# Fitting a nanobody to an ACT domain protein

How do you cover a greasy patch that has charges all around it? The target, an ACT domain-containing protein from Atribacterota, poses this problem. Its strands display Phe7, Phe40 and Val42, with acidic Asp39 and Glu96 and basic Arg44, Arg58 and Arg114 nearby. Burying the hydrophobic groups can pay, but polar groups that lose their water need new partners.

Target sequence: MKQISVFLENKPGSLHAVLTKLKEWNINLRALSLADTADFGVLRFIVEKPEQLVEQLRKENFTATLTEILVVGVDDRPGGLSQIVEVLTLNSISIEYLYAFVSPEGQKAYVVMRVEDVQRASNILREAQASLLDDINI

Starting nanobody: QVQLQESGGGLVQAGGSLRLSCAASGSTSSIEYMGWYRQAPGKEREFVAAITADGHTNYADSVKGRFTISRDNAKNTVYLQMNSLKPEDTAVYYCAVVTASSIYESYWGQGTQVTVSS

Here is the predicted structure of the unmutated complex.
């Protein structure tokens, strides 16, 4: 799947400006993460039509890019995420970052993961009976 | 870790040109964003130009059409070609990078002075 990343200066209103455009365009965010430091923020999110939206953001002078990622369903109980991470670790797959979200109905937890080799990680997780999401009809 | 080395600053007359360079070393394969920023005396640091890993460029309105950001992937170096320089372009210019990791990290150069005389 594709994630959008938007690179922001840490100034008052930077995040609000992006979110206002997404609201104006009636965009449903399925997952969201903000990585923040003193100088920069990286807004990361999942949407239905990422290629179309990234071009809209670029036209509005936002610095935005697409990143290949995995979305994995996890059991909403102790150890659910740990099981997925253990499978990847045993197969020598490094996770660069992850963030979680819950389905709109609140019944499933999902984790967005960035890894070096998305195809290999996908195959390993499918063999381990993990619930991989191929598109965002969640 | 990423280390940044800036060069190319100096004194130039109005209407002149300069080219800034920023060489990145270390863990450069994780760089998603390289940018140029500037700070004039008594002012806040402001965005100038940026380039993403996939080659998308963005510019501040004040420099659009005069400045060009580019990247040499083989050298892990980003350039800022500054044409038609104005006295208001006088500032310290900083290179910055953002890396993709589980901990979001940004790195800055030490800055290079650009002075545009009228």
């Amino acid at each position: 799947m594709k994630q959008i990343s938007v690179f922001l200066e840490n100034k008052p209103g930077s995040l609000h400006a992006v979110l206002t455009k997404l609201k104006e365009w009636n965009i449903n965010l399925r997952a969201l993460s903000l990585a923040d430091t003193a100088d920069f923020g990286v807004l990361r999110f999942i949407v239905e039509k990422p290629e179309q939206l990234v071009e809209q953001l670029r036209k509005e002078n936002f610095t935005a890019t697409l990143t290949e990622i995995l979305v994995v369903g996890v059991d909403d109980r102790p150890g659910g995420l740990s099981q997925i991470v253990e499978v990847l670790t045993l197969n020598s797959i490094s996770i660069e970052y992850l963030y979680a979200f819950v389905s709109p109905e609140g019944q499933k937890a999902y984790v967005v993961m960035r890894v070096e080799d998305v195809q290999r990680a996908s195959n390993i997780l499918r063999e381990a009976q993990a619930s991989l999401l191929d598109d965002i009809n969640i | 870790q990423v280390q940044l080395q800036e060069s190319g600053g100096g004194l130039v007359q109005a209407g002149g040109s300069l080219r800034l360079s920023c060489a990145a070393s270390g863990s450069t394969s994780s760089i998603e964003y390289m940018g140029w920023y500037r700070q004039a005396p008594g002012k806040e640091r402001e965005f100038v130009a940026a380039i993403t890993a996939d080659g998308h460029t963005n510019y501040a309105d004040s420099v659009k059409g005069r400045f060009t950001i580019s990247r040499d992937n083989a050298k892990n170096t980003v350039y800022l070609q500054m044409n038609s320089l104005k006295p208001e372009d006088t500032a310290v210019y900083y290179c910055a990078v953002v890396t993709a990791s589980s901990i979001y990290e940004s790195y800055w150069g030490q800055g290079t002075q650009v002075t545009v005389s009228s």

Residues are numbered sequentially along each chain, without an antibody numbering scheme. Every structure and outcome here is a computed prediction, untested by experiment.

At the start, the binder's Tyr33, Tyr37, Ala96, Val98, Ser106 and Trp108 gather around target Phe40. Binder Glu32, Arg45 and Asp54 form salt bridges with target Arg114, Asp39 and Arg58, respectively. This design is the first running best, and each trial mutates the running best of the moment.

## Trial 1: Thr52Val + Ile103Thr

Binder Thr52, in CDR2, grazes target Thr63, while Ile103 in CDR3 has no steady contact. The mutations render the binder more potent in the prediction, and both carry forward.

Val52 packs against target Phe7 and Thr65, although binder Asp54 loses its hydrogen bond to Thr65. Thr103 makes no steady contact either. Trading a hydroxyl for a methyl beside an aromatic ring plausibly helps, but neither mutation is tested alone.

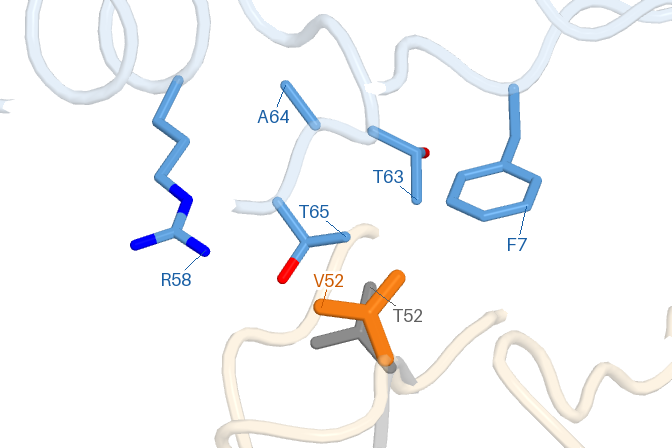
Thr52Val near target Phe7, Thr63 and Thr65, with the old side chain gray, the new one orange and target residues blue. The close-ups each come from a single predicted structure, whose polar contacts are dashed; the text counts only contacts that most of the models share.

## Trial 2: Val52Pro + Asn58Ser

In CDR2, Val52 rests on target Phe7 and Thr65, and Asn58 hydrogen-bonds to target Thr63 and the Asn61 backbone. The pair appears detrimental to predicted binding and is dropped.

Pro52 touches Thr63 and Thr65 but leaves Phe7, and the shorter Ser58 keeps only the Thr63 bond. Binder Ser102 also loses its backbone bond to target Glu96. These losses may outweigh polar contacts gained elsewhere.

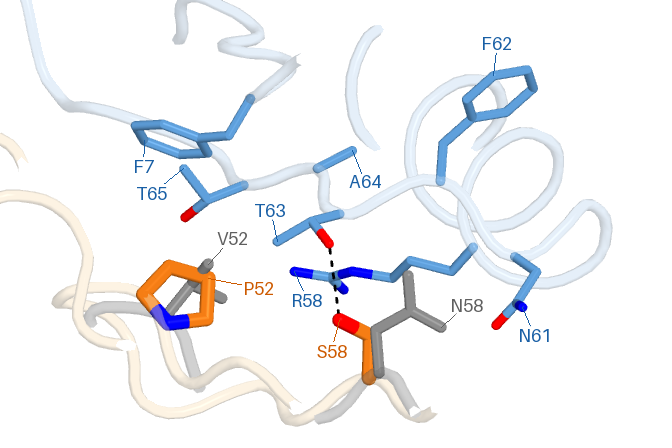
Val52Pro + Asn58Ser beside target Phe7, Asn61, Thr63 and Thr65.

## Trial 3: Ser29Tyr + Ser106Ala

Ser29 in CDR1 brushes target Glu116, and Ser106 in CDR3 lies against target Phe40. Predicted binding after the mutations is about unchanged, so neither is kept.

Tyr29 leans on target Glu96, which gains hydrogen bonds from binder Ser30, to no evident benefit. Ala106 still meets Phe40, suggesting that the serine hydroxyl matters little.

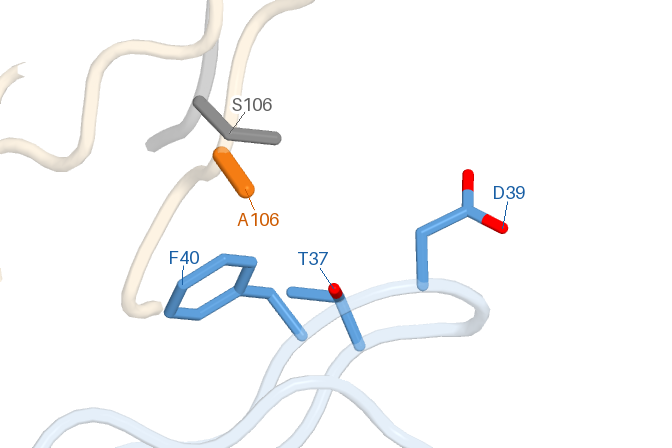
Ser106Ala with target Thr37, Asp39 and Phe40.

## Trial 4: His56Tyr + Ser106Glu

His56 in CDR2 lies against Arg58 on a target helix, and Ser106 touches target Phe40. If you make these mutations, predicted binding goes up. Both join the running best.

Tyr56 keeps the packing and adds a hydrogen bond to the Arg58 backbone. Glu106 reaches a target loop, bonding to Thr37 and the backbone of Ala38 and Asp39, despite Asp39's like charge. Elsewhere, binder Glu32 pairs with target Arg44, and Asp54 regains target Thr65. Either mutation could supply the gain.

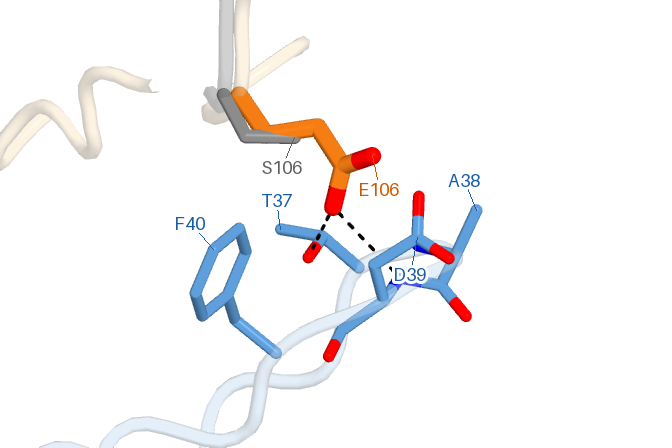
Ser106Glu beside target Thr37, Ala38, Asp39 and Phe40.

## Trial 5: Ser30Asp + Tyr56Asn

Ser30 in CDR1 only skims target Glu96, while Tyr56 packs on target Arg58 and bonds to its backbone. Compared with the running best, this pair produces looser predicted binding and is discarded.

Asp30 puts a negative charge near Glu96, and Asn56 touches Arg58 without the hydrogen bond. Repulsion and the lost bond are both plausible costs.

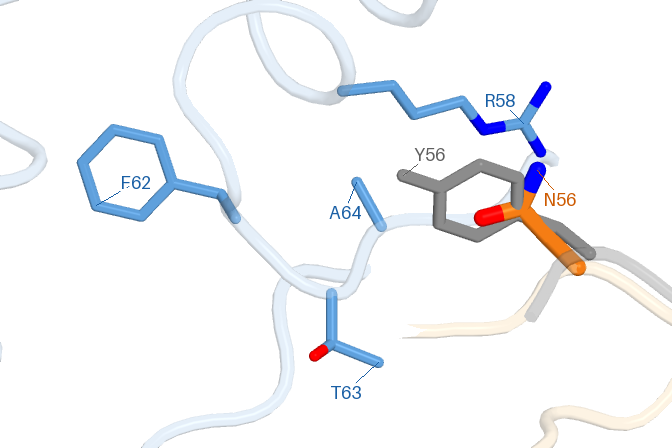
Tyr56Asn near target Arg58, Phe62 and Thr63.

## Trial 6: Asp54Lys + Glu106Pro

Asp54 in CDR2 engages target Arg58 and Thr65, and Glu106 holds the target loop from Thr37 to Phe40. The mutations leave the modelled binder neither more nor less potent, and the running best stands.

Lys54 finds no steady partner and Pro106 keeps only Phe40, while binder Tyr33 and Phe47 pick up target Glu9. Either the lost polar contacts are worth little or the new ones compensate.

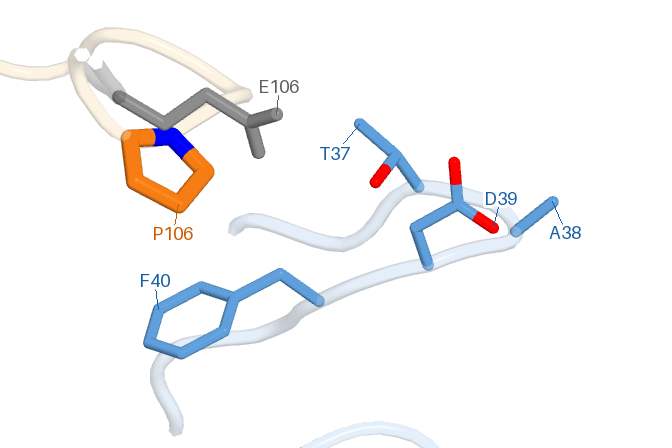
Glu106Pro against the target loop from Thr37 to Phe40.

## Trial 7: Ala100Leu + Ser101Asn

In CDR3, Ala100 sits on target Tyr97, and Ser101 grazes target Glu96. The changes appear harmful to computed binding and are set aside.

Leu100 contacts target Phe7 and Val42 instead, while Asn101 remains marginal. Binder Glu32 loses both Phe7 and its salt bridge to target Arg44, so the larger leucine may be crowding it.

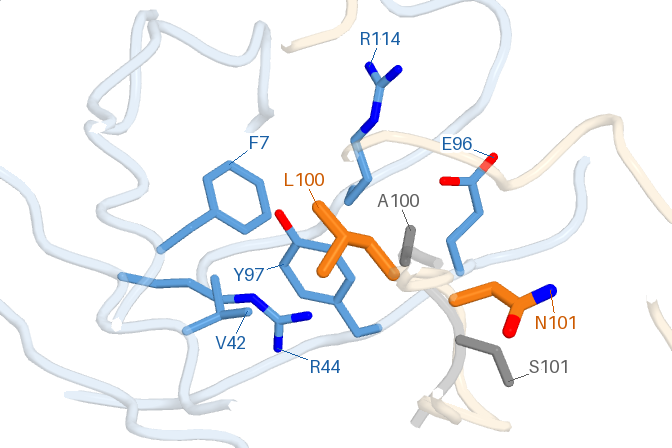
Ala100Leu + Ser101Asn among target Phe7, Val42, Arg44, Glu96 and Tyr97.

## Trial 8: Ser30Gly + Tyr56Glu

Binder Ser30 lightly touches target Glu96, and Tyr56 holds target Arg58 by side chain and backbone. Predicted binding after these mutations is reduced, and neither is retained.

Gly30 has no steady contact. Glu56 forms a salt bridge with Arg58 but gives up the backbone bond. An exposed ion pair competes with water and may be a poor substitute for tyrosine, though glycine's flexibility could also cost something.

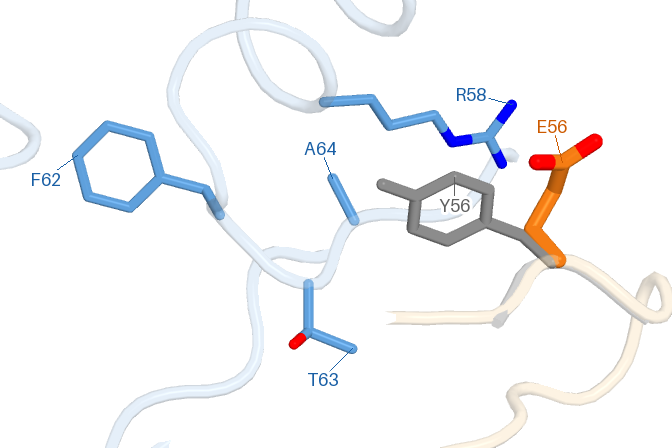
Tyr56Glu beside target Arg58, Phe62 and Thr63.

## Trial 9: Val52Asp + Tyr56Phe

Binder Val52 covers target Phe7 and Thr65, with Tyr56 on target Arg58. If you make both changes, predicted binding falls sharply, so the running best stays.

The complex has no reliable pose from which to read contacts. A carboxylate forced against Phe7 would be expensive to strip of water, making Asp52 the likelier cause, though Phe56 also lacks tyrosine's hydroxyl.

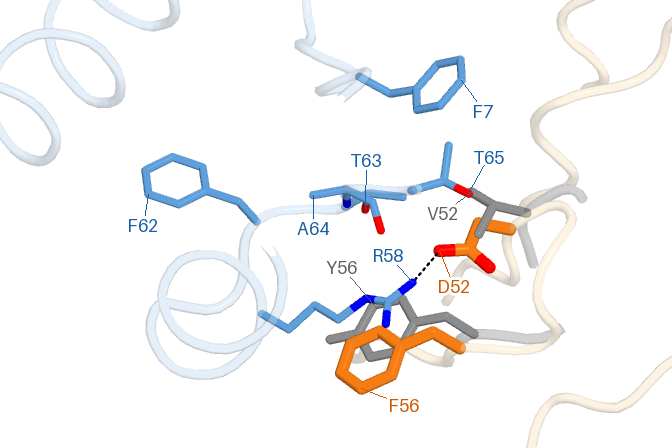
Val52Asp + Tyr56Phe with target Phe7, Arg58, Thr63 and Thr65.

## Trial 10: Ser29Arg + Ala50Gln

Binder Ser29 now hydrogen-bonds to target Glu116, and Ala50 in CDR2 just reaches target Thr63. Against the running best, the pair gives looser modelled binding and is left behind.

Arg29 forms a salt bridge with Glu116, and Gln50 bonds to Thr63, which binder Tyr33 no longer touches. Glutamine may displace useful packing, but the contacts do not clearly explain the decline.

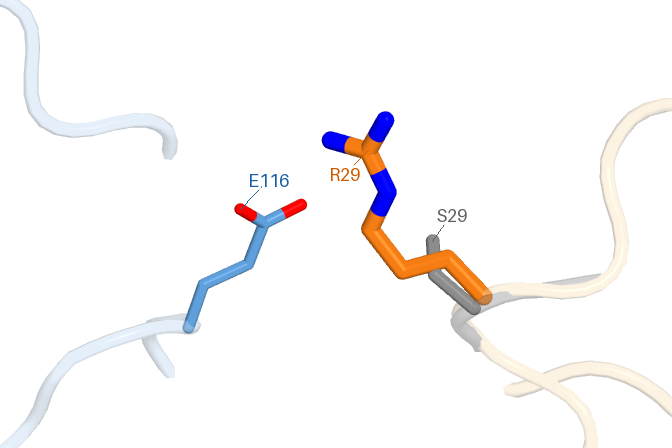
Ser29Arg next to target Glu116.

## Trial 11: Tyr56Glu + Ala100Met

Binder Tyr56 meets target Arg58, and Ala100 meets target Tyr97. These mutations render the binder far less potent in the prediction, and both are dropped.

Glu56 again swaps the backbone bond for a salt bridge. Met100 extends to target Arg114, and binder Glu32 loses target Arg44, as it did with Leu100. The steeper fall than in trial 8, which shares Glu56, suggests that bulk at position 100 is costly.

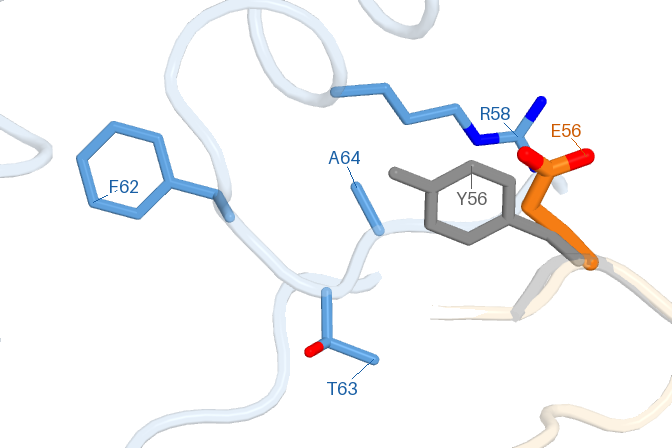
Tyr56Glu with target Arg58, Thr63 and Ala64.

## Trial 12: Asp54Ser + Tyr56Phe

Binder Asp54 and Tyr56 share target Arg58, and Asp54 also bonds to target Thr65. The pair appears detrimental to predicted binding and is not adopted.

Ser54 keeps Thr65 but loses the salt bridge, and Phe56 packs without the backbone bond. Because trial 6 tolerates losing that bridge, suspicion falls on the missing tyrosine hydroxyl. The milder decline than in trial 9 also implicates Asp52 there.

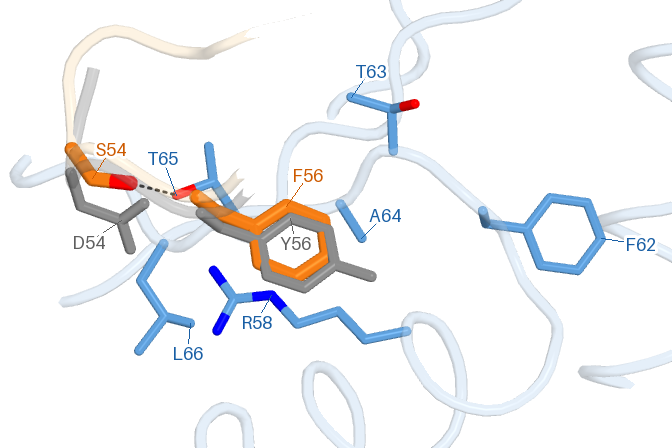
Asp54Ser + Tyr56Phe near target Arg58 and Thr65.

## Trial 13: Tyr56Val + Val98Ala

Binder Tyr56 lies along target Arg58, and Val98 in CDR3 packs against target Phe40. Computed binding after the mutations is reduced, leaving the running best in place.

Val56 touches Arg58 without bonding to its backbone, and Ala98 hardly reaches Phe40. Binder Tyr104 moves onto Phe40, but apparently cannot make up for the smaller side chains.

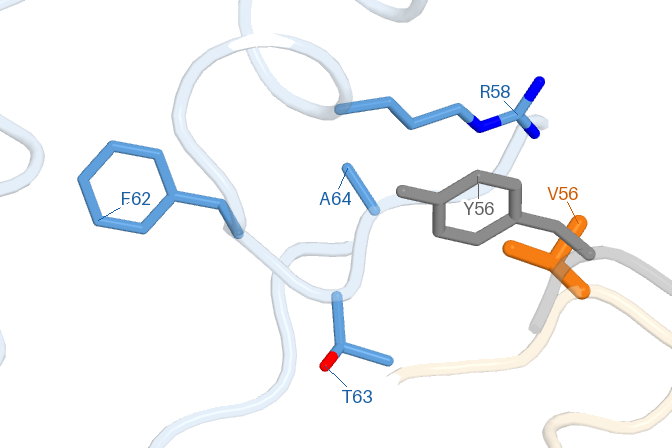
Tyr56Val beside target Arg58, Phe62 and Thr63.

## Trial 14: Glu32Met + Tyr33Phe

In CDR1, Glu32 touches target Phe7 and pairs with Arg44 and Arg114, while Tyr33 contacts target Phe7, Phe40 and Thr63. Make these mutations and predicted binding goes down, so neither carries forward.

Phe33 preserves the ring's contacts. Met32 keeps Phe7 but cannot pair with the arginines, which seems the likelier loss.

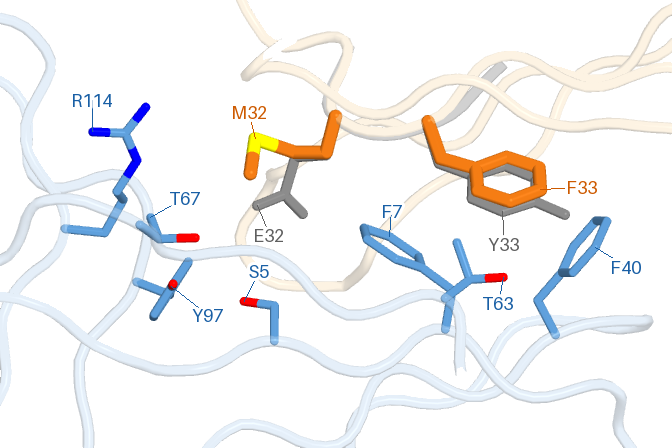
Glu32Met + Tyr33Phe among target Phe7, Phe40, Thr63 and Arg114.

## Trial 15: Val98Leu + Glu105Arg

In CDR3, Val98 rests on target Phe40, and Glu105 skims target Thr37. Compared with the running best, the pair produces roughly equivalent predicted binding and is not kept.

Leu98 spans target Phe7 and Phe40, Arg105 stays peripheral, and binder Glu32 loses target Arg44. Added packing and the lost salt bridge may cancel.

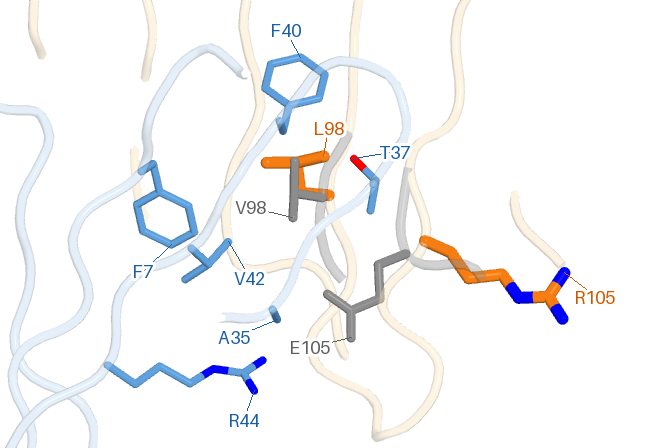
Val98Leu + Glu105Arg near target Phe7, Thr37, Phe40 and Arg44.

## Trial 16: Val98Leu + Tyr104Leu

Binder Val98 touches target Phe40. Tyr104 in CDR3, which initially contacted target Ala35 and Val42, has no steady partner in the running best. The mutations render the binder far more potent in the prediction, and both are kept.

Leu98 again spans Phe7 and Phe40, while Leu104 settles against target Ala35, Asp36, Thr37 and Val42. The backbone of binder Thr103 now bonds to target Arg44 and the Glu96 backbone. Since Leu98 brings no net gain in trial 15, the inference is that compact Leu104 lets CDR3 seat better, perhaps with help from Leu98.

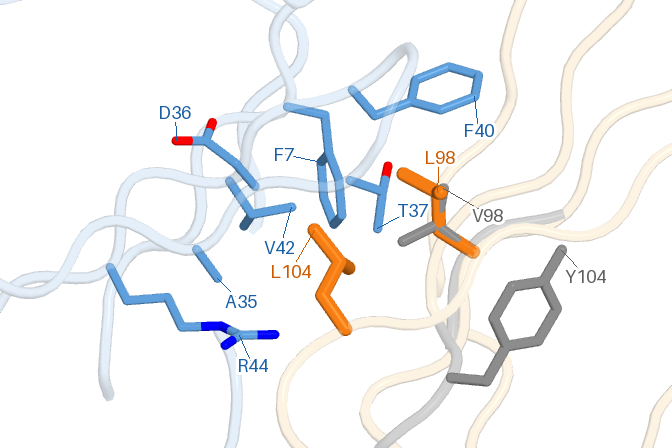
Val98Leu + Tyr104Leu near target Phe7, Ala35, Thr37, Phe40 and Val42, with the old binder laid onto the new pose.

## The resulting design

The overall best comes from trial 16 and carries Thr52Val + His56Tyr + Val98Leu + Ile103Thr + Tyr104Leu + Ser106Glu. It is predicted to bind far better than the start, with a confidently modelled interface.

Final nanobody: QVQLQESGGGLVQAGGSLRLSCAASGSTSSIEYMGWYRQAPGKEREFVAAIVADGYTNYADSVKGRFTISRDNAKNTVYLQMNSLKPEDTAVYYCAVLTASSTLEEYWGQGTQVTVSS

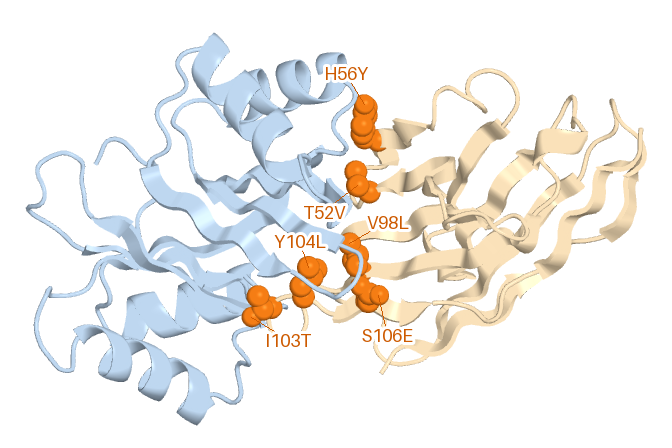
The whole final complex, with the target pale blue, the binder pale orange and side chains that differ from the start as orange spheres.

## What this target wants

The predictions favor hydrophobic cover for the target's strands: an aromatic ring at binder position 33 and leucine at 98 over Phe7 and Phe40, valine at 52 beside Phe7, and leucine at 104 against Ala35 and Val42.

Around that core, they favor binder Glu32 facing target Arg44 and Arg114, Asn58 reaching the target's Asn61 backbone, and Tyr56 both packing and hydrogen-bonding at target Arg58. Every replacement of Tyr56 fares worse, though always alongside another mutation. Binder positions 54 and 106 look more forgiving.

The predictions argue against charge or proline at binder position 52, bulk at 100, and an acid at 30 near target Glu96. They also suggest that a new salt bridge at the rim is no reason to give up a side chain that already fits.